Shaping a minibinder for magnesium protoporphyrin IX methyltransferase

A tryptophan on one helix of the target offers a broad ring for a binder to cover. Around it lies a site rich in phenylalanines, with lysines and arginines mixed in. The target is magnesium protoporphyrin IX methyltransferase from Alphaproteobacteria, and the binder is a helical minibinder of 91 residues. Every structure and outcome here is computed, with nothing measured in a lab.

The target sequence: MQNTYLAKRARLENYFNEVSSDAWDKLTSNEPVSFVRQLVREGREKMQLAIMEKLPKDLTGLRVLDAGCGTGALSRMLDERGAEVVGVDISDKLIEVAKNRSGSNSNIEYFSGDMKEESFGNFDYIIAMDSLIHYSTEDVMSSLVDFSKRANISVFFTIIPSTFVLRTKLHLGKFFPKSERSPEVVPIGWRQLRKLEALEVNASLEKIKRIKSFFYVSEAWELANR

The starting binder: DDDDDDEDDEIDDFVQLVMFEVFEGLASIQDLHKAGVSKKELIKRLKQLAKALESKIAELEKYGGNKMAKEAIEIIKIILRYVKKAIEQLQ

Structure prediction before any mutation:
């Protein structure tokens, strides 16, 4: 596996070196913003793969909720493993993109709306990647308790660790279209997460992985039914 | 659980802030160009950016053992070289 530093450096060098005749045109182009967006997407992709590594390679016969599915990248990965996927996101526009990218033959049902709606029923797995980060700590905890009751096997979710919250929230919005911008992020501290274990939910909490790069930070956890 | 890495996390936070500020600086130059700011003002702002980049490199070099800081320094040096080239081209 190649060093991500070398890949990032090579992309930036190629961009700037290819415009050797007019540096001003390059500095005033959209390429610096596109580079930031690309690194954020790569960080999100690494997180998606990290979560997928915790799931069975064959999901045939299993029902999975992609809670906050965005444009459906994770939903498509789950579908490729044979899962019955329900993808939910609050944004009508992101759901339209997700439907277009997934096509009519996928085993994915997309809905725009509240990912916590009880009418979606029960699942074998629930995944909330980067979709709880805007909720208050109380709403995150409440959502995780609810998800744990509706997931037969596990809930996978991500948080922004408290050590990074303030520095990341002010900058991410500037580099994405208004339709993709998120409200202010809310940190969740380790002490607060431990309260899930104290609530005697019939489940155990395990840290999976933190993905950290220049423009992306997220930390994945598993709440596994026992 | 991350107590072993507390110092690295603080350094990584700082590196992330620096990188956001670097790319905000680039975006600011873009905005000034779109607003039709004079060539003289653009050169002034590019020189300010170059000085800021040099300062950020010096700050990050204090953390030379940190992997993220090393990577950031290399990227910022590339950007700095390019900013200096743009100043020469506009003058």
């Amino acid at each position: 596996m190649q060093n991500t530093y070398l890949a990032k450096r090579a992309r930036l060098e190629n961009y700037f070196n290819e415009v050797s005749s007019d540096a001003w045109d390059k500095l005033t182009s959209n390429e610096p913003v596109s580079f930031v967006r690309q690194l954020v997407r790569e960080g999100r992709e690494k997180m998606q793969l990290a979560i997928m590594e915790k799931l069975p390679k064959d999901l045939t016969g299993l029902r999975v909720l992609d809670a906050g599915c965005g444009t459906g990248a994770l939903s498509r990965m789950l579908d490729e493993r044979g899962a019955e996927v329900v993808g939910v996101d609050i944004s009508d526009k992101l759901i339209e993109v997700a439907k277009n990218r997934s096509g009519s033959n996928s085993n994915i049902e997309y809905f725009s709306g509240d990912m916590k709606e009880e009418s979606f029923g029960n699942f074998d797995y629930i995944i909330a990647m980067d979709s709880l980060i805007h909720y208050s700590t109380e709403d995150v905890m409440s959502s995780l308790v609810d998800f744990s009751k509706r997931a037969n096997i596990s809930v996978f979710f991500t948080i922004i660790p408290s050590t990074f919250v303030l520095r990341t929230k002010l900058h991410l919005g500037k580099f994405f279209p208004k339709s993709e911008r998120s409200p202010e992020v809310v940190p969740i501290g380790w002490r607060q997460l431990r309260k899930l274990e104290a609530l005697e939910v019939n489940a155990s909490l395990e840290k999976i992985k933190r993905i950290k790069s220049f423009f992306y930070v997220s930390e994945a956890w598993e709440l596994a039914n026992r | 659980d991350d107590d072993d890495d507390d110092e690295d996390d603080e350094i990584d936070d700082f590196v992330q802030l620096v990188m956001f500020e670097v790319f905000e600086g680039l975006a600011s130059i873009q905005d000034l160009h779109k607003a039709g700011v004079s060539k003289k003002e653009l050169i002034k702002r590019l020189k300010q950016l170059a000085k800021a980049l040099e300062s950020k490199i010096a700050e990050l070099e204090k953390y030379g053992g940190n992997k993220m800081a090393k990577e950031a320094i290399e990227i910022i040096k590339i950007i700095l070289r390019y900013v200096k080239k743009a100043i020469e081209q506009l003058q």

Each design mutates the parent, meaning the best binder so far, and only improvements are carried forward.

The binder bearing Asp13Glu/Phe20His/Leu26Arg is predicted to stick far worse than the parent. These helix 1 positions originally touch the target at Phe164 and Arg167, Leu172 and Phe215, and Pro32, respectively. The mutant cannot be placed reliably, but making two oily contacts polar is a plausible cost.

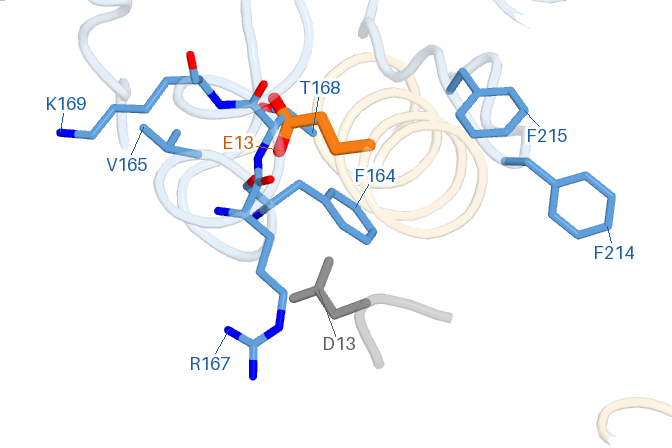
Asp13Glu overlaid on the parent's pose, with the old side chain gray, the new one orange, and target residues including Phe164 and Arg167 blue. Only one of the repeated predictions is pictured each time, with dashes for its possible hydrogen bonds; some don't hold up in repeat predictions, and the text doesn't count them.

Introducing Asp13Met/Glu24Thr/Ala72Val sharply lowers predicted affinity. In the parent, Glu24 forms a salt bridge with target Lys174, and Ala72 on helix 3 sits against target Phe214. Lost charge or crowding could be responsible, though there is no dependable pose to check.

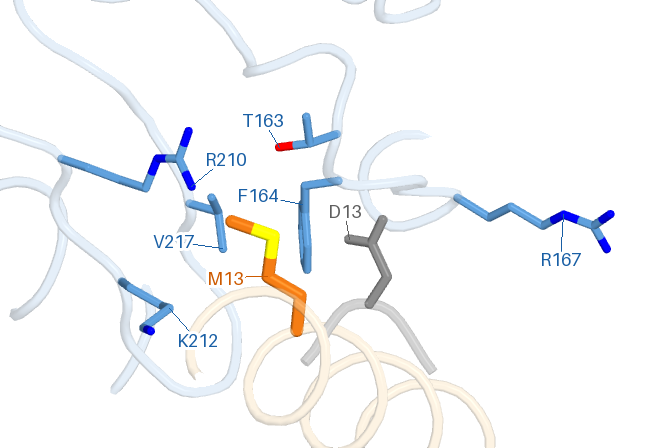
Asp13Met beside target Phe164 and Arg167.

Carrying Glu24Pro/Arg81Leu/Leu90Met, the binder forms a much weaker predicted interaction. On the parent's helix 3, Arg81 only grazes target Asn17, while Leu90 rests on the target tryptophan, Trp24. The new contacts are uncertain, but proline may well disrupt helix 1.

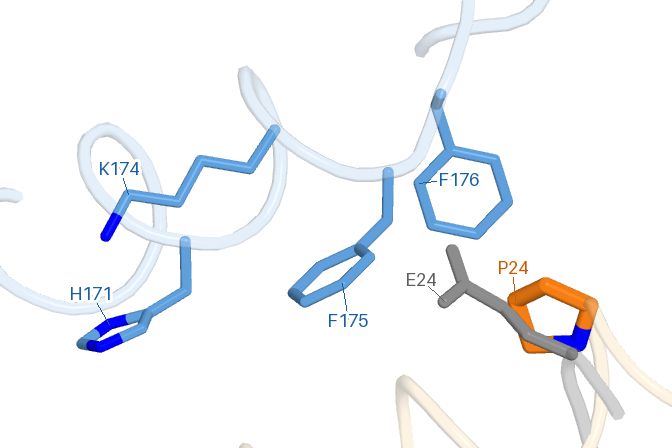
Glu24Pro near target Lys174 and Phe175.

The binder bearing Asp13Asn/Phe20Ile/Gln30Lys is predicted to stick better, and becomes the parent. Asn13 stays against target Phe164 and gains a hydrogen bond to the target backbone at Val165. Ile20 keeps target Phe215 and trades Leu172 for Leu166 and Leu170, suggesting that a branched side chain suits this oily loop. Lys30 swaps backbone hydrogen bonds to target Thr28 and Ser29 for a bond to Asn30. Any of the three could account for the gain.

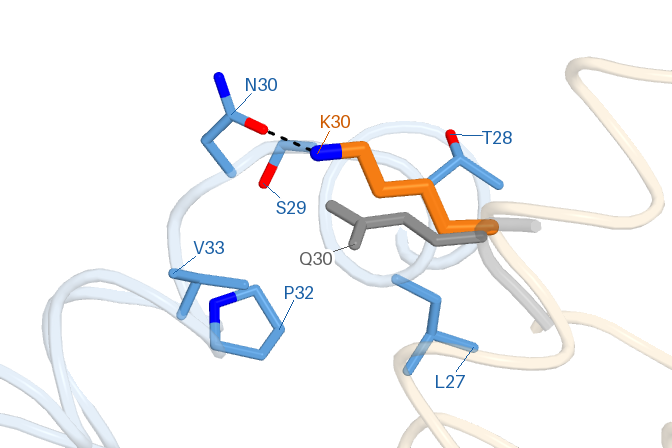
Gln30Lys with target Thr28, Ser29 and Asn30.

Introducing Gln16Asn/Glu24Ser/Leu42Ala lowers computed affinity. On helix 1, Asn16 keeps the hydrogen bond to the backbone of target Ser213 but loses target Leu166, and Ser24 only brushes target Phe175, where glutamate lay snugly. Ala42, on helix 2, still meets target Trp24. The shorter side chains probably fill the interface less well.

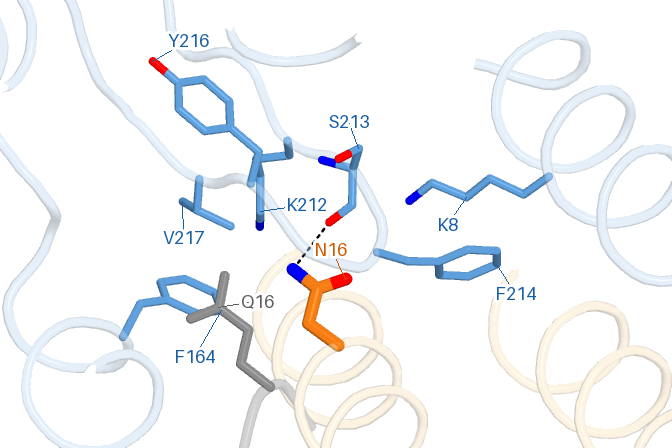
Gln16Asn among target Phe164, Ser213 and Phe214.

Carrying Asp2Gly/Asp12Leu/Gln16Arg, the binder roughly matches the parent in predicted strength. Loop position 2 has no lasting contact either way. Leu12 gives up a salt bridge to target Lys212 but still lies against it, while Arg16 bonds to the target backbone at Phe214 as well as Ser213. Gain and loss may cancel.

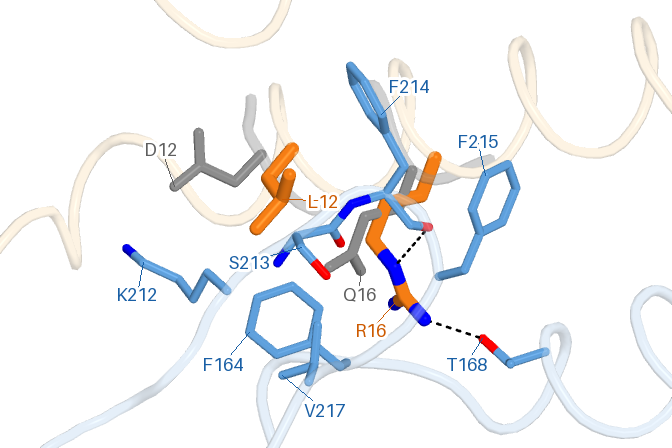
Gln16Arg and Asp12Leu near target Lys212, Ser213 and Phe214.

The binder bearing Asp12Asn/Asn13Met/Glu24Leu is expected to stick far worse. Asn12 loses the salt bridge to target Lys212, Met13 exchanges a backbone hydrogen bond for more packing, and Leu24 leaves target Phe175. Removing two acids beside a basic surface may add to the damage.

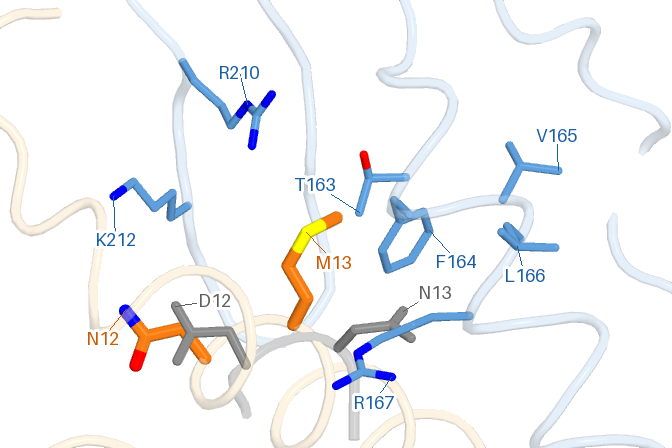
Asn13Met and Asp12Asn beside target Phe164, Arg167 and Lys212.

Introducing Gln16Asn/Glu24Gln/Ala86Met greatly reduces modelled affinity and leaves no trustworthy pose. The parent's Ala86, on helix 3, tucks against target Ala23 and Trp24, where methionine may not fit. Shortening residue 16 and neutralizing residue 24 could also matter.

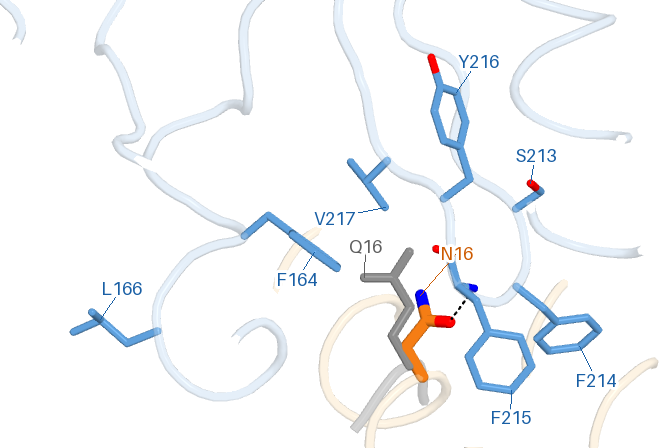
Gln16Asn with target Leu166, Ser213 and Phe214.

Carrying Glu10Leu/Phe23Tyr/Met68Tyr, the binder forms a far weaker computed interaction. In the parent, Glu10 makes no stable contact, Phe23 nestles among target Pro32, Phe35, Val36, Phe175 and Phe215, and Met68 lies along target Lys212 to Phe214. The mutant's placement is unclear, but burying a hydroxyl in that greasy pocket could be costly.

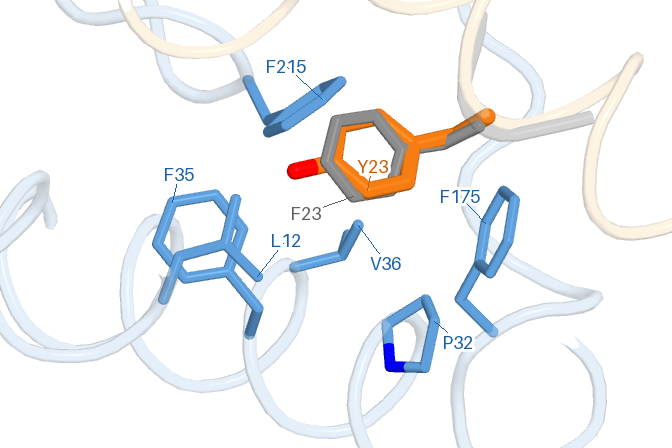
Phe23Tyr among target Pro32, Phe35, Val36, Phe175 and Phe215.

The binder bearing Gln16Val/Glu71Leu/Lys85Tyr is predicted to stick much worse. Valine cannot make glutamine's hydrogen bond to target Ser213, and leucine cannot keep the salt bridge from Glu71 to target Lys8. The parent's Lys85 hardly reaches target Ala23. Without a reliable pose, blaming the lost polar contacts remains an inference.

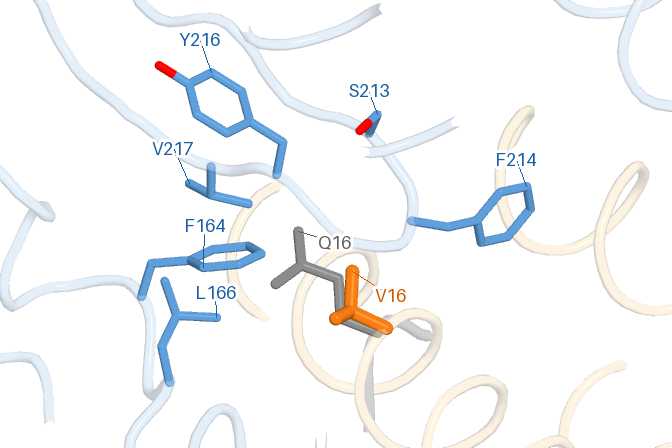
Gln16Val near target Ser213 and Phe214.

Introducing Phe23Tyr/Glu24Arg/Tyr82Phe cuts predicted affinity steeply, and no convincing pose emerges. The parent's Tyr82 bonds to the target backbone at Phe16 and Asn17, which a phenylalanine side chain cannot do. Other suspects are the hydroxyl at binder position 23 and the new positive charge near target Lys174.

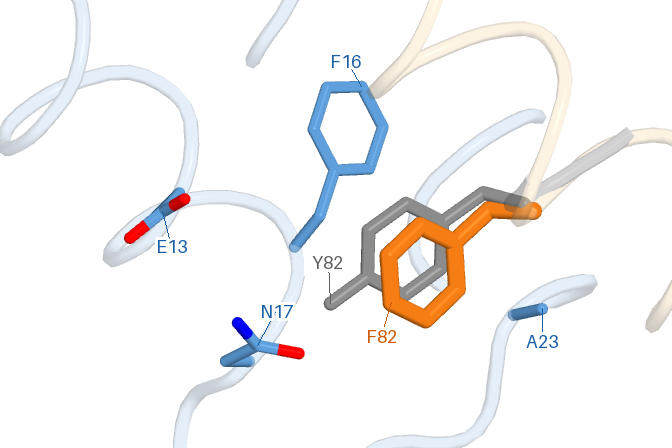
Tyr82Phe overlaid on the parent's pose, beside target Phe16 and Asn17.

Carrying Phe23Met/Ala72Val/Ile78Glu, the binder has a much weaker modelled interaction. Met23 stays in the pocket but loses target Phe35, and Val72 puts more bulk against target Phe214. On helix 3, Glu78 abandons isoleucine's contacts with target Leu12 and Glu13, perhaps repelled by the latter, and only skims target Asn17.

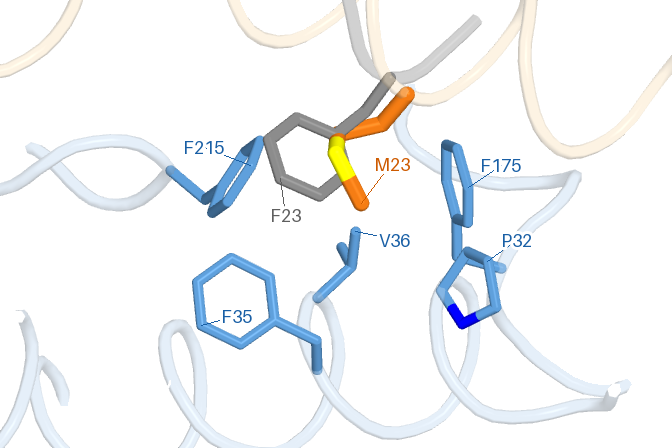
Phe23Met with target Phe35, Phe175 and Phe215.

The binder bearing Asp4Glu/Ile29Leu/Tyr82Leu is predicted to stick better, and takes over as parent. Loop position 4 has no consistent contact before or after. Leu29 keeps target Trp24 and adds Leu27. Leu82 gives up tyrosine's hydrogen bonds, retains target Phe16 and Ala23, and reaches Lys26 and Leu27. Closer hydrophobic packing around target Leu27 may outweigh the lost bonds.

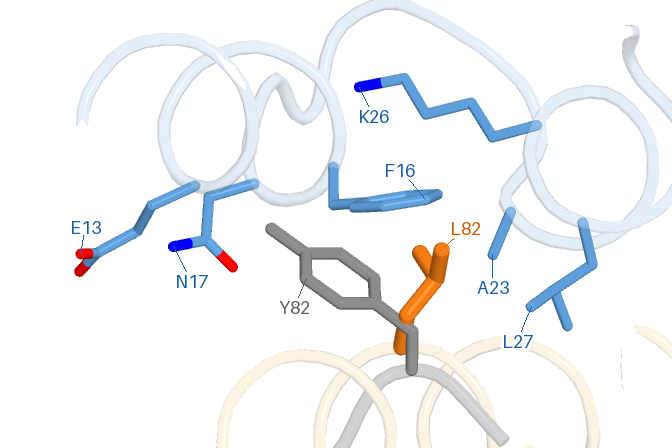
Tyr82Leu among target Phe16, Ala23, Lys26 and Leu27.

Introducing Gln16Asn/Glu24Ser/His33Lys lowers expected affinity. Asn16 bonds to the target backbone at Ser213 and Phe215 but no longer rests on Phe164 or Phe214, and Ser24 scarcely meets target Phe175. Lys33, on helix 1, trades a hydrogen bond to target Trp24 for one to Thr28 and a salt bridge to Asp25. The new polar links apparently do not repay the lost packing.

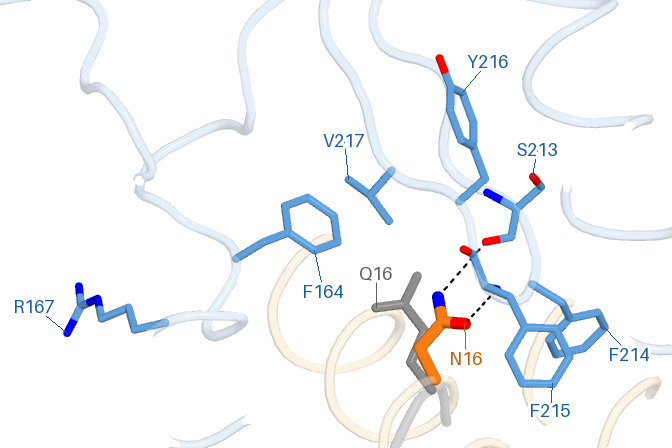
Gln16Asn beside target Ser213, Phe214 and Phe215.

Carrying Asp12Ile/Leu29Met/Ala72Met, the binder forms a far weaker predicted interaction. Ile12 loses the salt bridge to target Lys212, Met29 loses target Leu27, and Met72 still touches target Phe214. Since an earlier design tolerated leucine at 12, the salt bridge seems an incomplete explanation. Bulk at 72 may shift the fit, as binder Ile20 also slips off target Phe215.

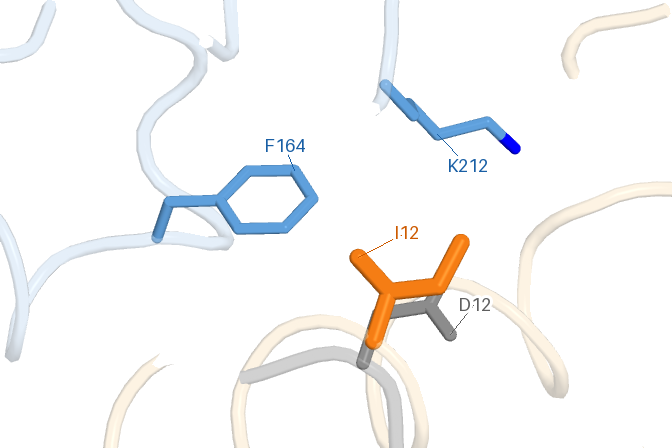
Asp12Ile with target Phe164 and Lys212.

The binder bearing Asp6Glu/Leu42Gln/Glu74Asp is predicted to stick about as well as the parent. Glu6 drops a salt bridge to target Arg210, but Gln42 still contacts target Trp24 and Asp74 preserves the pairing with target Arg9. These positions appear to allow some variation.

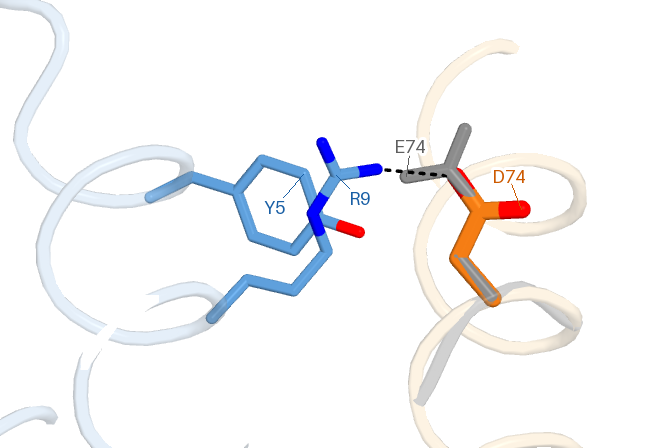
Glu74Asp near target Tyr5 and Arg9.

The best design overall combines Asp13Asn/Phe20Ile/Gln30Lys with Asp4Glu/Ile29Leu/Tyr82Leu. It is predicted to bind far better than the start, with a confidently modelled interface.

Its sequence: DDDEDDEDDEIDNFVQLVMIEVFEGLASLKDLHKAGVSKKELIKRLKQLAKALESKIAELEKYGGNKMAKEAIEIIKIILRLVKKAIEQLQ

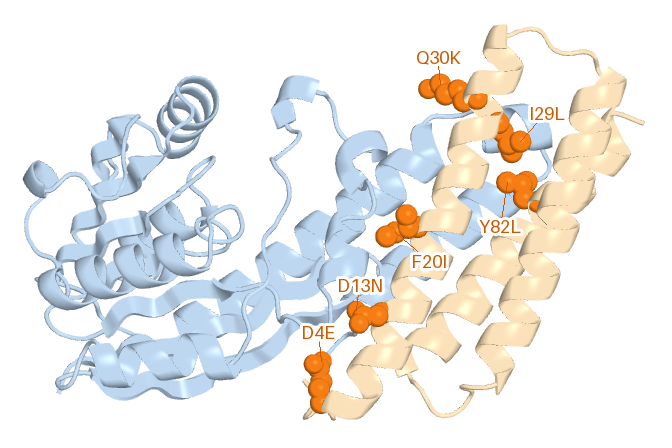
The final complex, with the target pale blue, the binder pale orange and side chains that differ from the start as orange spheres.

The predictions favor a close hydrophobic fit, although mutations always came in groups and no single effect is isolated. Binder Phe23 fills the pocket lined by target Phe35, Phe175 and Phe215, with binder Ile20 alongside, and a small Ala72 leaves room for target Phe214. Leucines at binder positions 29 and 82 flank target Leu27, while binder His33, Leu42, Leu46 and Leu90 help cover target Trp24.

Around that core, the predictions favor asparagine at binder position 13 and a long hydrogen bond donor at 16, glutamine or perhaps arginine, to reach the target backbone. Acids at 9 and 12 complement the target's basic strand, though 12 can tolerate leucine. The changes to avoid, seen only in designs with weaker predicted binding, include replacing binder Phe23 or Glu24, shortening Gln16 and enlarging Ala72.